Side-chain edits in a minibinder against an ester cyclase

The target is an ester cyclase from a Chloroflexota bacterium, possibly a single domain of the protein. Its site combines a strand near the N-terminus, an alanine-rich helical surface and neighbouring loops.

Target sequence: MSPSPEFSRTSVEIASAYVAGISASDAGALRALRSDDFVLEFVHGDAFEDPPRSAREAELFWPRWFVAFPEMDLEVIRTIAADEVVVTQWIFTGTNSGPLESMFGVKRIEPTGNTVRLRGVTFLDIREGRIIKETTYFDVATLLIELGVRL

Starting binder, 66 residues: PRYVNLNDNASPEERRILEDVRRGLIRRYGLSGPYEPYFYRDRRDPDRYLVIFTFPDGPYVARYRR

Predicted starting complex, target first:
Amino acid sequence: MSPSPEFSRTSVEIASAYVAGISASDAGALRALRSDDFVLEFVHGDAFEDPPRSAREAELFWPRWFVAFPEMDLEVIRTIAADEVVVTQWIFTGTNSGPLESMFGVKRIEPTGNTVRLRGVTFLDIREGRIIKETTYFDVATLLIELGVRL
Amino acid sequence: PRYVNLNDNASPEERRILEDVRRGLIRRYGLSGPYEPYFYRDRRDPDRYLVIFTFPDGPYVARYRR
């Protein structure tokens, strides 16, 4: 029984930093917390193809999201951790004052000025202090409806 | 946004906080090499700070309360 104190980063600390980076619209911080083999996945159903994104593709996603929602709030409702998995239950509120590039099965949306409130759950798989996978289940229907997309 | 990035906007006192946190991390964990900080103030609790330090072996997270 001899712990190894030199490597002290917990999965909860890494996950909370990642949420803070999103809340700060700081794509650089997000990149710094992800592994090179990182995968980003959104789960919103099988009605259209939306395969998991590589680390490089994730670099494109977050800045585009921040452009679409420059004023936003990410409220953490609950965080649950088990070993190297952290699950964050959240509410996102953002005002669509910038364009949203093509994603989630829809083409580019010009700024609507609408405020969107979305609930979601994110699983972060963390290995040796870096996030290797981010999987988010969220209310894509509310996002699209609030942005004027007919479903 | 909740967190304000202070990398280019920290007060003299906030710069001292960052340095104190950095020195503490380096001393406690024997860290070396170049690093990049991501330094935030929490707008909902302005006495609280969060720092992400990226060292060659990976990121380290520190929290500080004034």
């Amino acid at each position: 029984m001899s712990p190894s104190p030199e490597f002290s980063r917990t999965s909860v600390e890494i996950a909370s930093a990642y949420v803070a980076g999103i809340s700060a619209s700081d794509a650089g911080a997000l990149r710094a917390l992800r592994s090179d083999d990182f995968v980003l996945e959104f789960v919103h159903g099988d009605a259209f193809e939306d395969p998991p994104r590589s680390a490089r593709e994730a670099e494109l996603f977050w800045p585009r999201w921040f452009v679409a929602f420059p004023e936003m709030d990410l409220e953490v409702i609950r965080t649950i951790a088990a070993d190297e998995v952290v699950v964050t239950q959240w509410i996102f509120t953002g005002t669509n004052s910038g364009p949203l590039e093509s994603m989630f099965g829809v083409k580019r949306i010009e700024p609507t000025g609408n405020t969107v409130r979305l609930r979601g759950v994110t699983f972060l798989d963390i290995r040796e202090g870096r996030i290797i996978k981010e999987t988010t289940y969220f209310d894509v229907a509310t996002l699209l409806i609030e942005l004027g997309v007919r479903l | 946004p909740r967190y304000v990035n202070l990398n280019d906007n920290a007060s003299p006192e906030e710069r001292r906080i960052l340095e104190d946190v950095r020195r503490g991390l380096i001393r406690r964990y024997g860290l070396s090499g170049p690093y990049e900080p991501y330094f935030y103030r929490d707008r909902r609790d302005p006495d609280r700070y969060l720092v992400i330090f990226t060292f060659p072996d990976g990121p380290y997270v520190a929290r500080y309360r004034r």

Every structure and binding outcome here comes from computational prediction, not from measurement. Each variant is compared with the parent sequence, the best binder up to that point.

Q: What does Y to K at position 60, in the binder's fourth strand, do?

A: The variant scores far below the parent sequence. Binder Y60 lies against target R9, whereas the lysine variant cannot be placed reliably. Replacing a ring with a positive charge beside arginine is probably unfavourable.

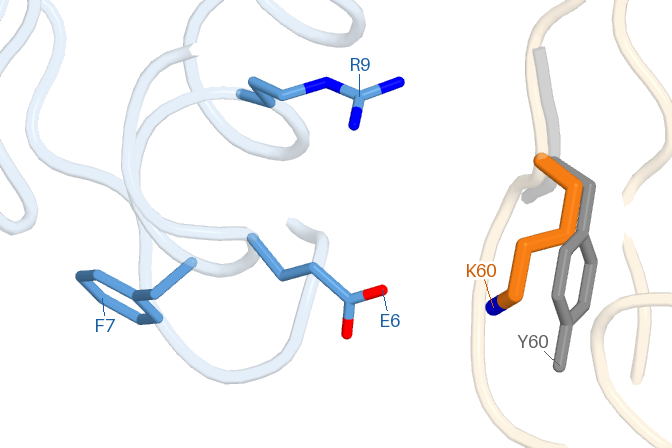
Y to K at position 60, with the old side chain gray, the new one orange, and target E6, F7 and R9 blue. Dashes in these pictures mark polar contacts in a single prediction; the text goes by what most predictions agree on, which may be fewer bonds.

Q: How about G to W at position 58, in the same strand?

A: It is predicted to bind far worse. Binder G58 only grazes target R9 and R130, and with tryptophan no dependable complex emerges. The position may need glycine's small size or backbone freedom.

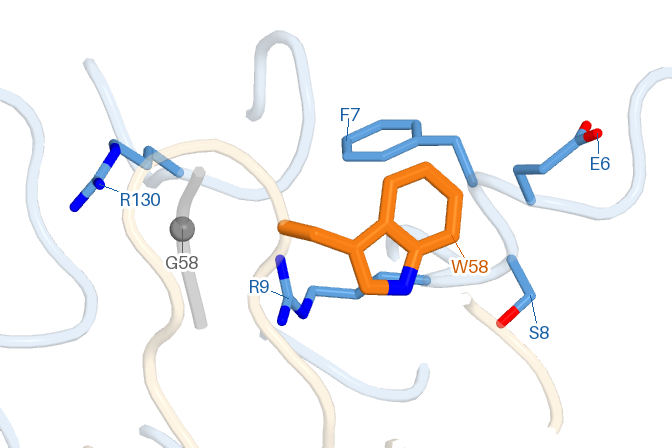
G to W at position 58, overlaid on the parent's pose near target R9 and R130.

Q: Suppose P to R at position 1 comes with P to N at position 59?

A: This is a much poorer predicted binder, with no settled placement. Binder P1 has little contact, but P59 rests on target L33 and R130 and forms a backbone hydrogen bond with R9. Losing P59 is the likelier cause, though neither edit is isolated.

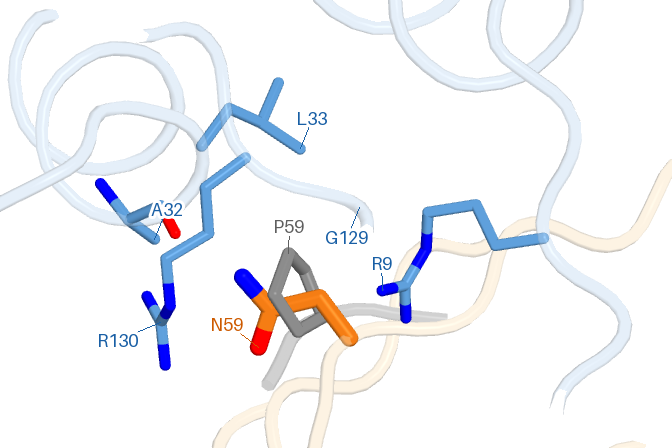
P to N at position 59, overlaid on the parent's pose near target R9, L33 and R130.

Q: What follows from V to S at position 21 and L to R at position 50?

A: Predicted binding is far worse, and the docking is uncertain. Binder V21, in the helix, has no stable target contact, and L50 only brushes target A17 and A20. These contacts explain little; the polar replacements might disturb the binder's own fold.

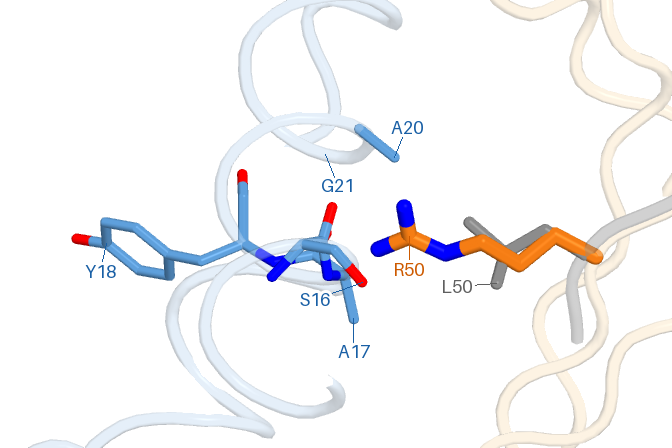
L to R at position 50, overlaid on the parent's pose near target A17 and A20.

Q: And P to M at position 1 with D to R at position 20?

A: The variant scores above the parent sequence, and both edits carry forward. Where binder P1 skimmed target S23 and M72, M1 packs against target A24 and M72 and forms a backbone hydrogen bond with the latter. Binder R20 adds only a glancing touch on target S2, while the binder's N7 replaces N5 in bonding to target D26. Methionine's flexible, nonpolar reach plausibly helps, but the credit cannot be divided.

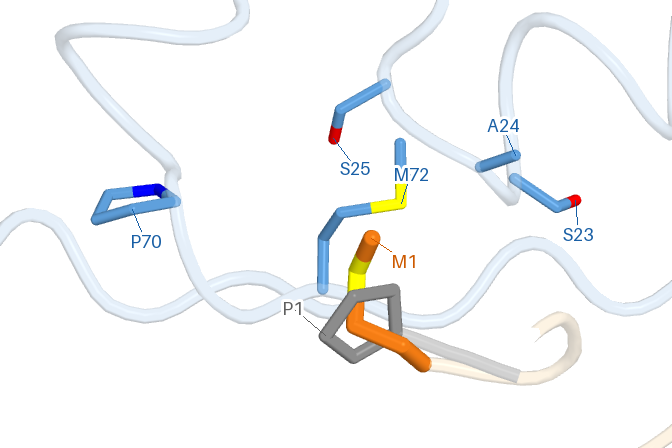
P to M at position 1, beside target S23, A24 and M72.

Q: How does Y to V at position 38 fare alongside Y to D at position 64?

A: It scores far below the parent sequence and yields no trustworthy pose. Binder Y38 covers target G28, A29 and A32 and hydrogen bonds to the G28 backbone, while binder Y64 rests on target P5. Neither replacement offers a broad ring for these surfaces, which may explain the loss.

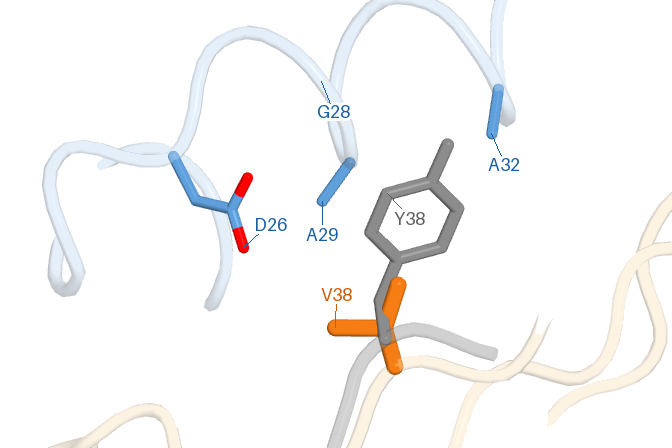
Y to V at position 38, beside target G28, A29 and A32.

Q: What about V to S at position 61 and A to I at position 62?

A: A far poorer predicted binder results, its position unresolved. Binder V61 pairs with the backbone of target S8 and contacts E13 and I14; binder A62 meets target F7. Serine may supply too little nonpolar surface, or isoleucine too much bulk.

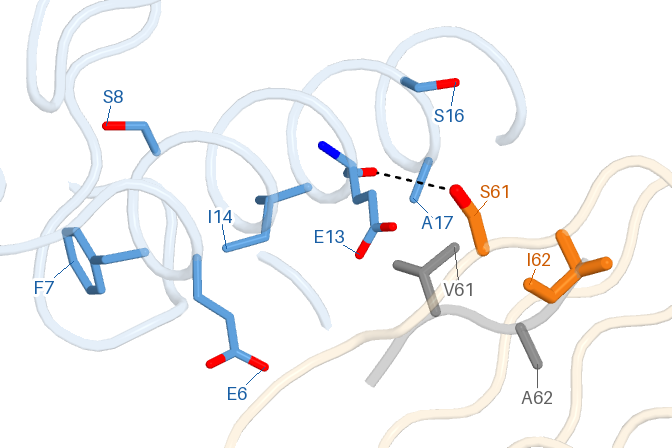
V to S at position 61 and A to I at position 62, near target F7, S8, E13 and I14.

Q: What happens with P to L at position 59 and V to I at position 61?

A: The pair is predicted to bind much worse. Binder L59 still meets target L33 and R130 but loses I14, G129 and the backbone bond to R9. Binder I61 keeps its pairing with target S8 while trading I14 for A17. Binder D57 also loses its backbone bond to target R9, suggesting that the larger side chains unseat this segment.

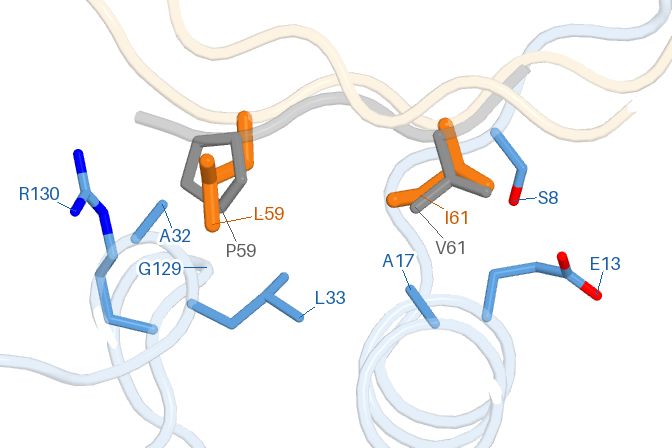
P to L at position 59 and V to I at position 61, near target S8, A17, L33 and R130.

Q: And P to S at position 59 with A to G at position 62?

A: This scores far below the parent sequence, with no reliable arrangement. The edits remove the proline ring that sits against target I14 and L33 and the methyl group that meets target F7. Both could also make the strand floppier.

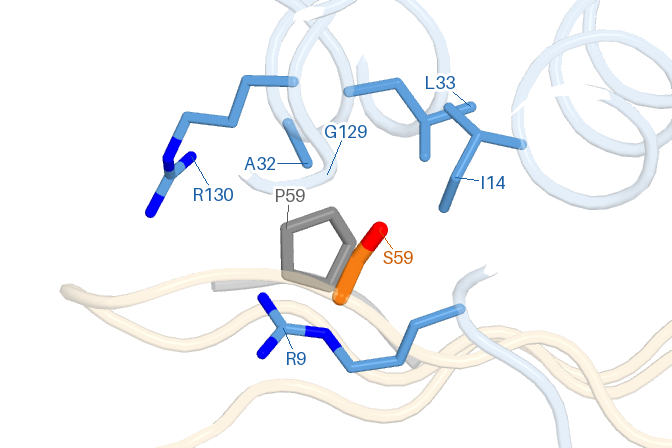
P to S at position 59, overlaid on the parent's pose near target R9, I14 and L33.

Q: Where do Y to F at position 60 and V to F at position 61 lead?

A: They give a much poorer predicted binder. Binder F60 still lies against target R9 but lacks tyrosine's hydrogen bond to it, and binder F61 exchanges target I14 for A17. The salt bridge from binder D57 to target R9 also disappears. The missing hydroxyl, the added bulk or both could be responsible.

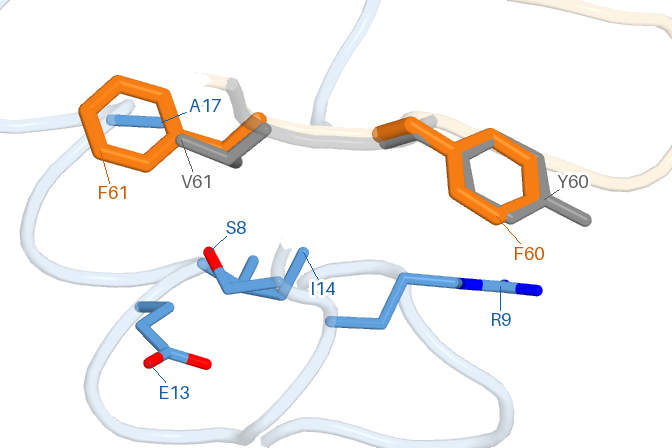
Y to F at position 60 and V to F at position 61, near target R9, E13, I14 and A17.

Q: What does Y to W at position 60 do on its own?

A: It is predicted to bind better and joins the parent sequence. Binder W60 gives up tyrosine's hydrogen bond to target R9 but spreads across F7, S8 and R9, so the larger ring seems to repay that loss. Binder F55 gains a backbone bond to target R130, and binder G58 takes over from D57 in making one to target R9.

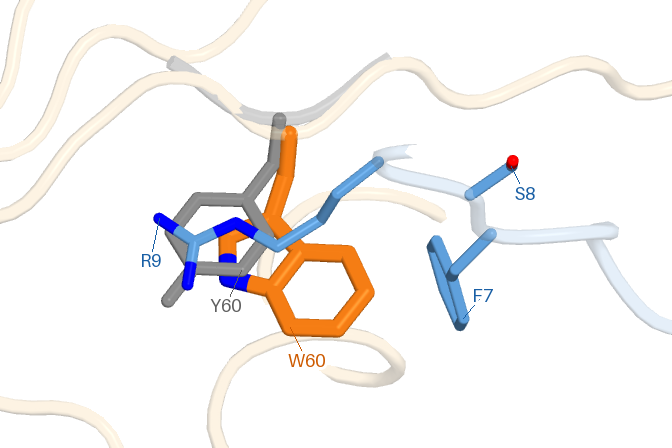
Y to W at position 60, beside target F7, S8 and R9.

Q: Suppose L to W at position 25 accompanies R to T at position 63?

A: The variant scores far below the parent sequence. Binder position 25 contacts target F7 either way. Binder T63 retains backbone pairing with target E6 but loses arginine's salt bridge to E13 and hydrogen bond to S16. Threonine, short and uncharged, is the apparent problem, although the tryptophan may contribute.

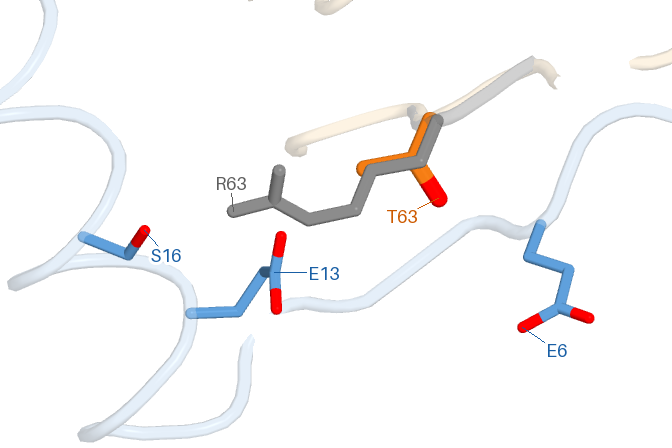
R to T at position 63, beside target E6, E13 and S16.

Q: How about D to Y at position 57 with G to W at position 58?

A: It is predicted to bind far worse, and no credible pose appears. Tyrosine cannot replace the salt bridge from binder D57 to target R9, which also bonds to the backbone of binder G58. The tryptophan edit alone was very costly earlier, so it might suffice here.

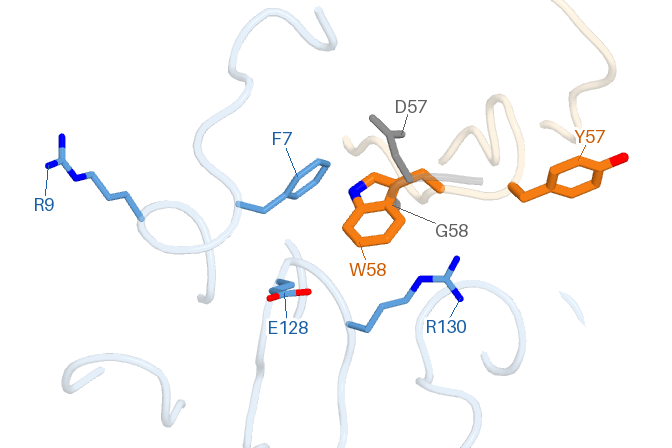
D to Y at position 57 and G to W at position 58, overlaid on the parent's pose near target R9 and R130.

Q: What comes of L to A at position 25 and T to V at position 54?

A: This is a poorer predicted binder. Binder position 25 still contacts target F7, and position 54 still meets target A32, but binder F55 loses its backbone bond to target R130. Alanine may cover the target's F7 less fully than leucine, even though binder F53 now reaches that ring too.

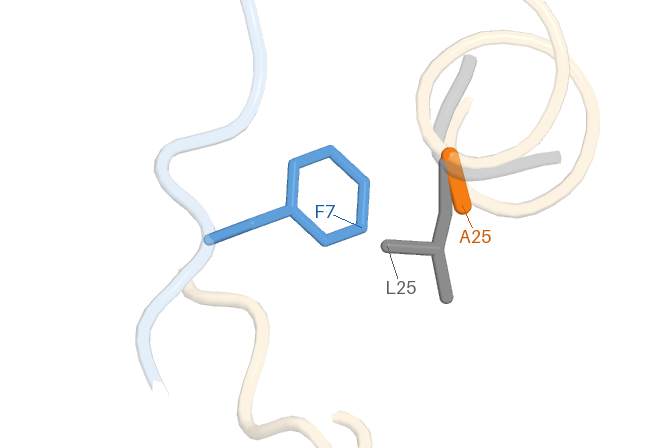
L to A at position 25, beside target F7.

Q: And Y to R at position 64 with R to L at position 66?

A: The pair scores far below the parent sequence. Binder Y64's packing against target P5 gives way to a faint contact with E6, and binder W60 loses target F7. Position 66 only grazed target P3 before and now has no lasting contact, so the lost tyrosine is the stronger suspect.

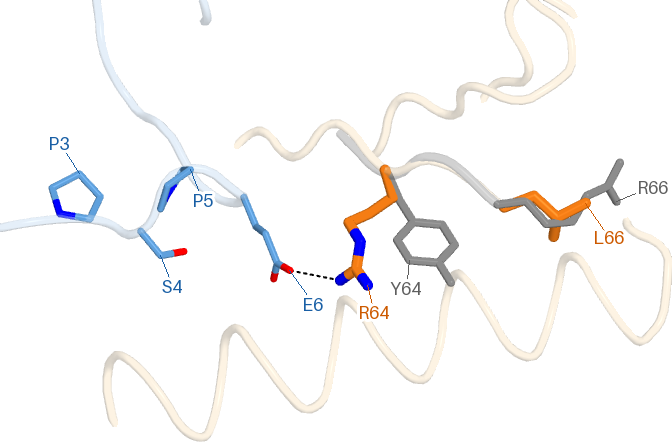
Y to R at position 64 and R to L at position 66, near target P3, P5 and E6.

Q: What does G to A at position 24 do together with T to V at position 54?

A: This is a better predicted binder, and both edits are kept. Binder G24 hardly reached target F7, whereas alanine packs against both P5 and F7 and may also steady the binder's helix. Binder V54 meets target A32 as threonine did. Since valine also appeared in a poorer variant, alanine is the more tempting explanation, but neither is tested alone.

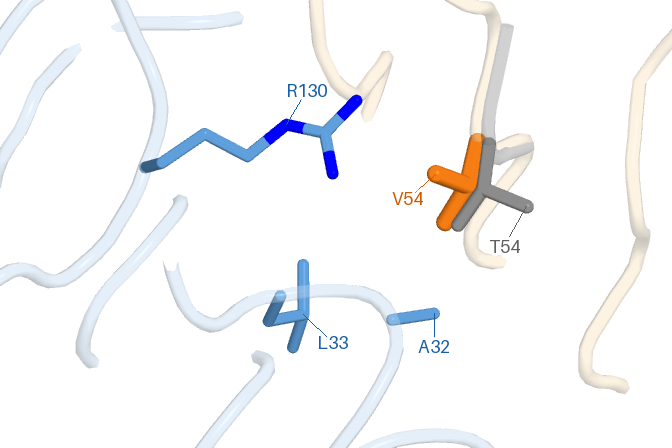
T to V at position 54, beside target A32, L33 and R130.

That variant is the best overall and is predicted to bind far better than the starting binder. It carries P to M at position 1, D to R at position 20, G to A at position 24, T to V at position 54 and Y to W at position 60.

Final sequence: MRYVNLNDNASPEERRILERVRRALIRRYGLSGPYEPYFYRDRRDPDRYLVIFVFPDGPWVARYRR

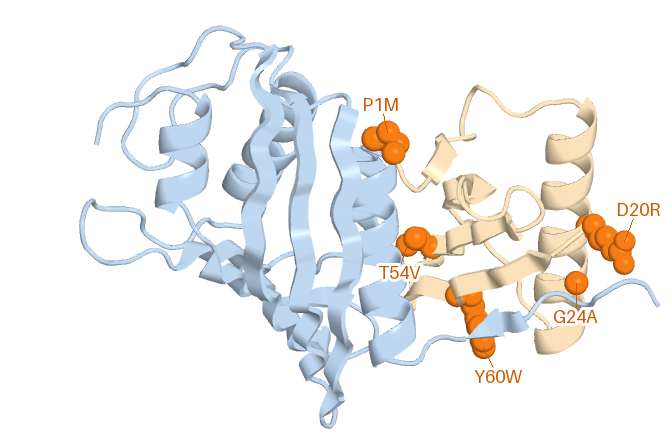
The final complex, with the target pale blue, the binder pale orange and side chains that differ from the start as orange spheres.

For this target, the predictions favor a binder strand that pairs with the backbone of target E6 and S8. Along it they favor glycine at 58, proline at 59, tryptophan at 60 across target F7 to R9, compact valine and alanine at 61 and 62, arginine at 63 for target E13 and S16, and tyrosine at 64 against target P5. Just before the strand, aspartate at 57 complements target R9.

Around that strand, the favored binder has methionine at 1 by target M72, alanine at 24 and leucine at 25 against target F7, and tyrosines at 38 and 40 with valine at 54 over the alanine-rich helices. Most of these preferences rest on paired edits or modelled contacts alone. The predictions argue most directly against lysine at 60 and tryptophan at 58, and more tentatively against replacing P59, resizing positions 61 and 62, shortening R63 or removing the binder's interface rings.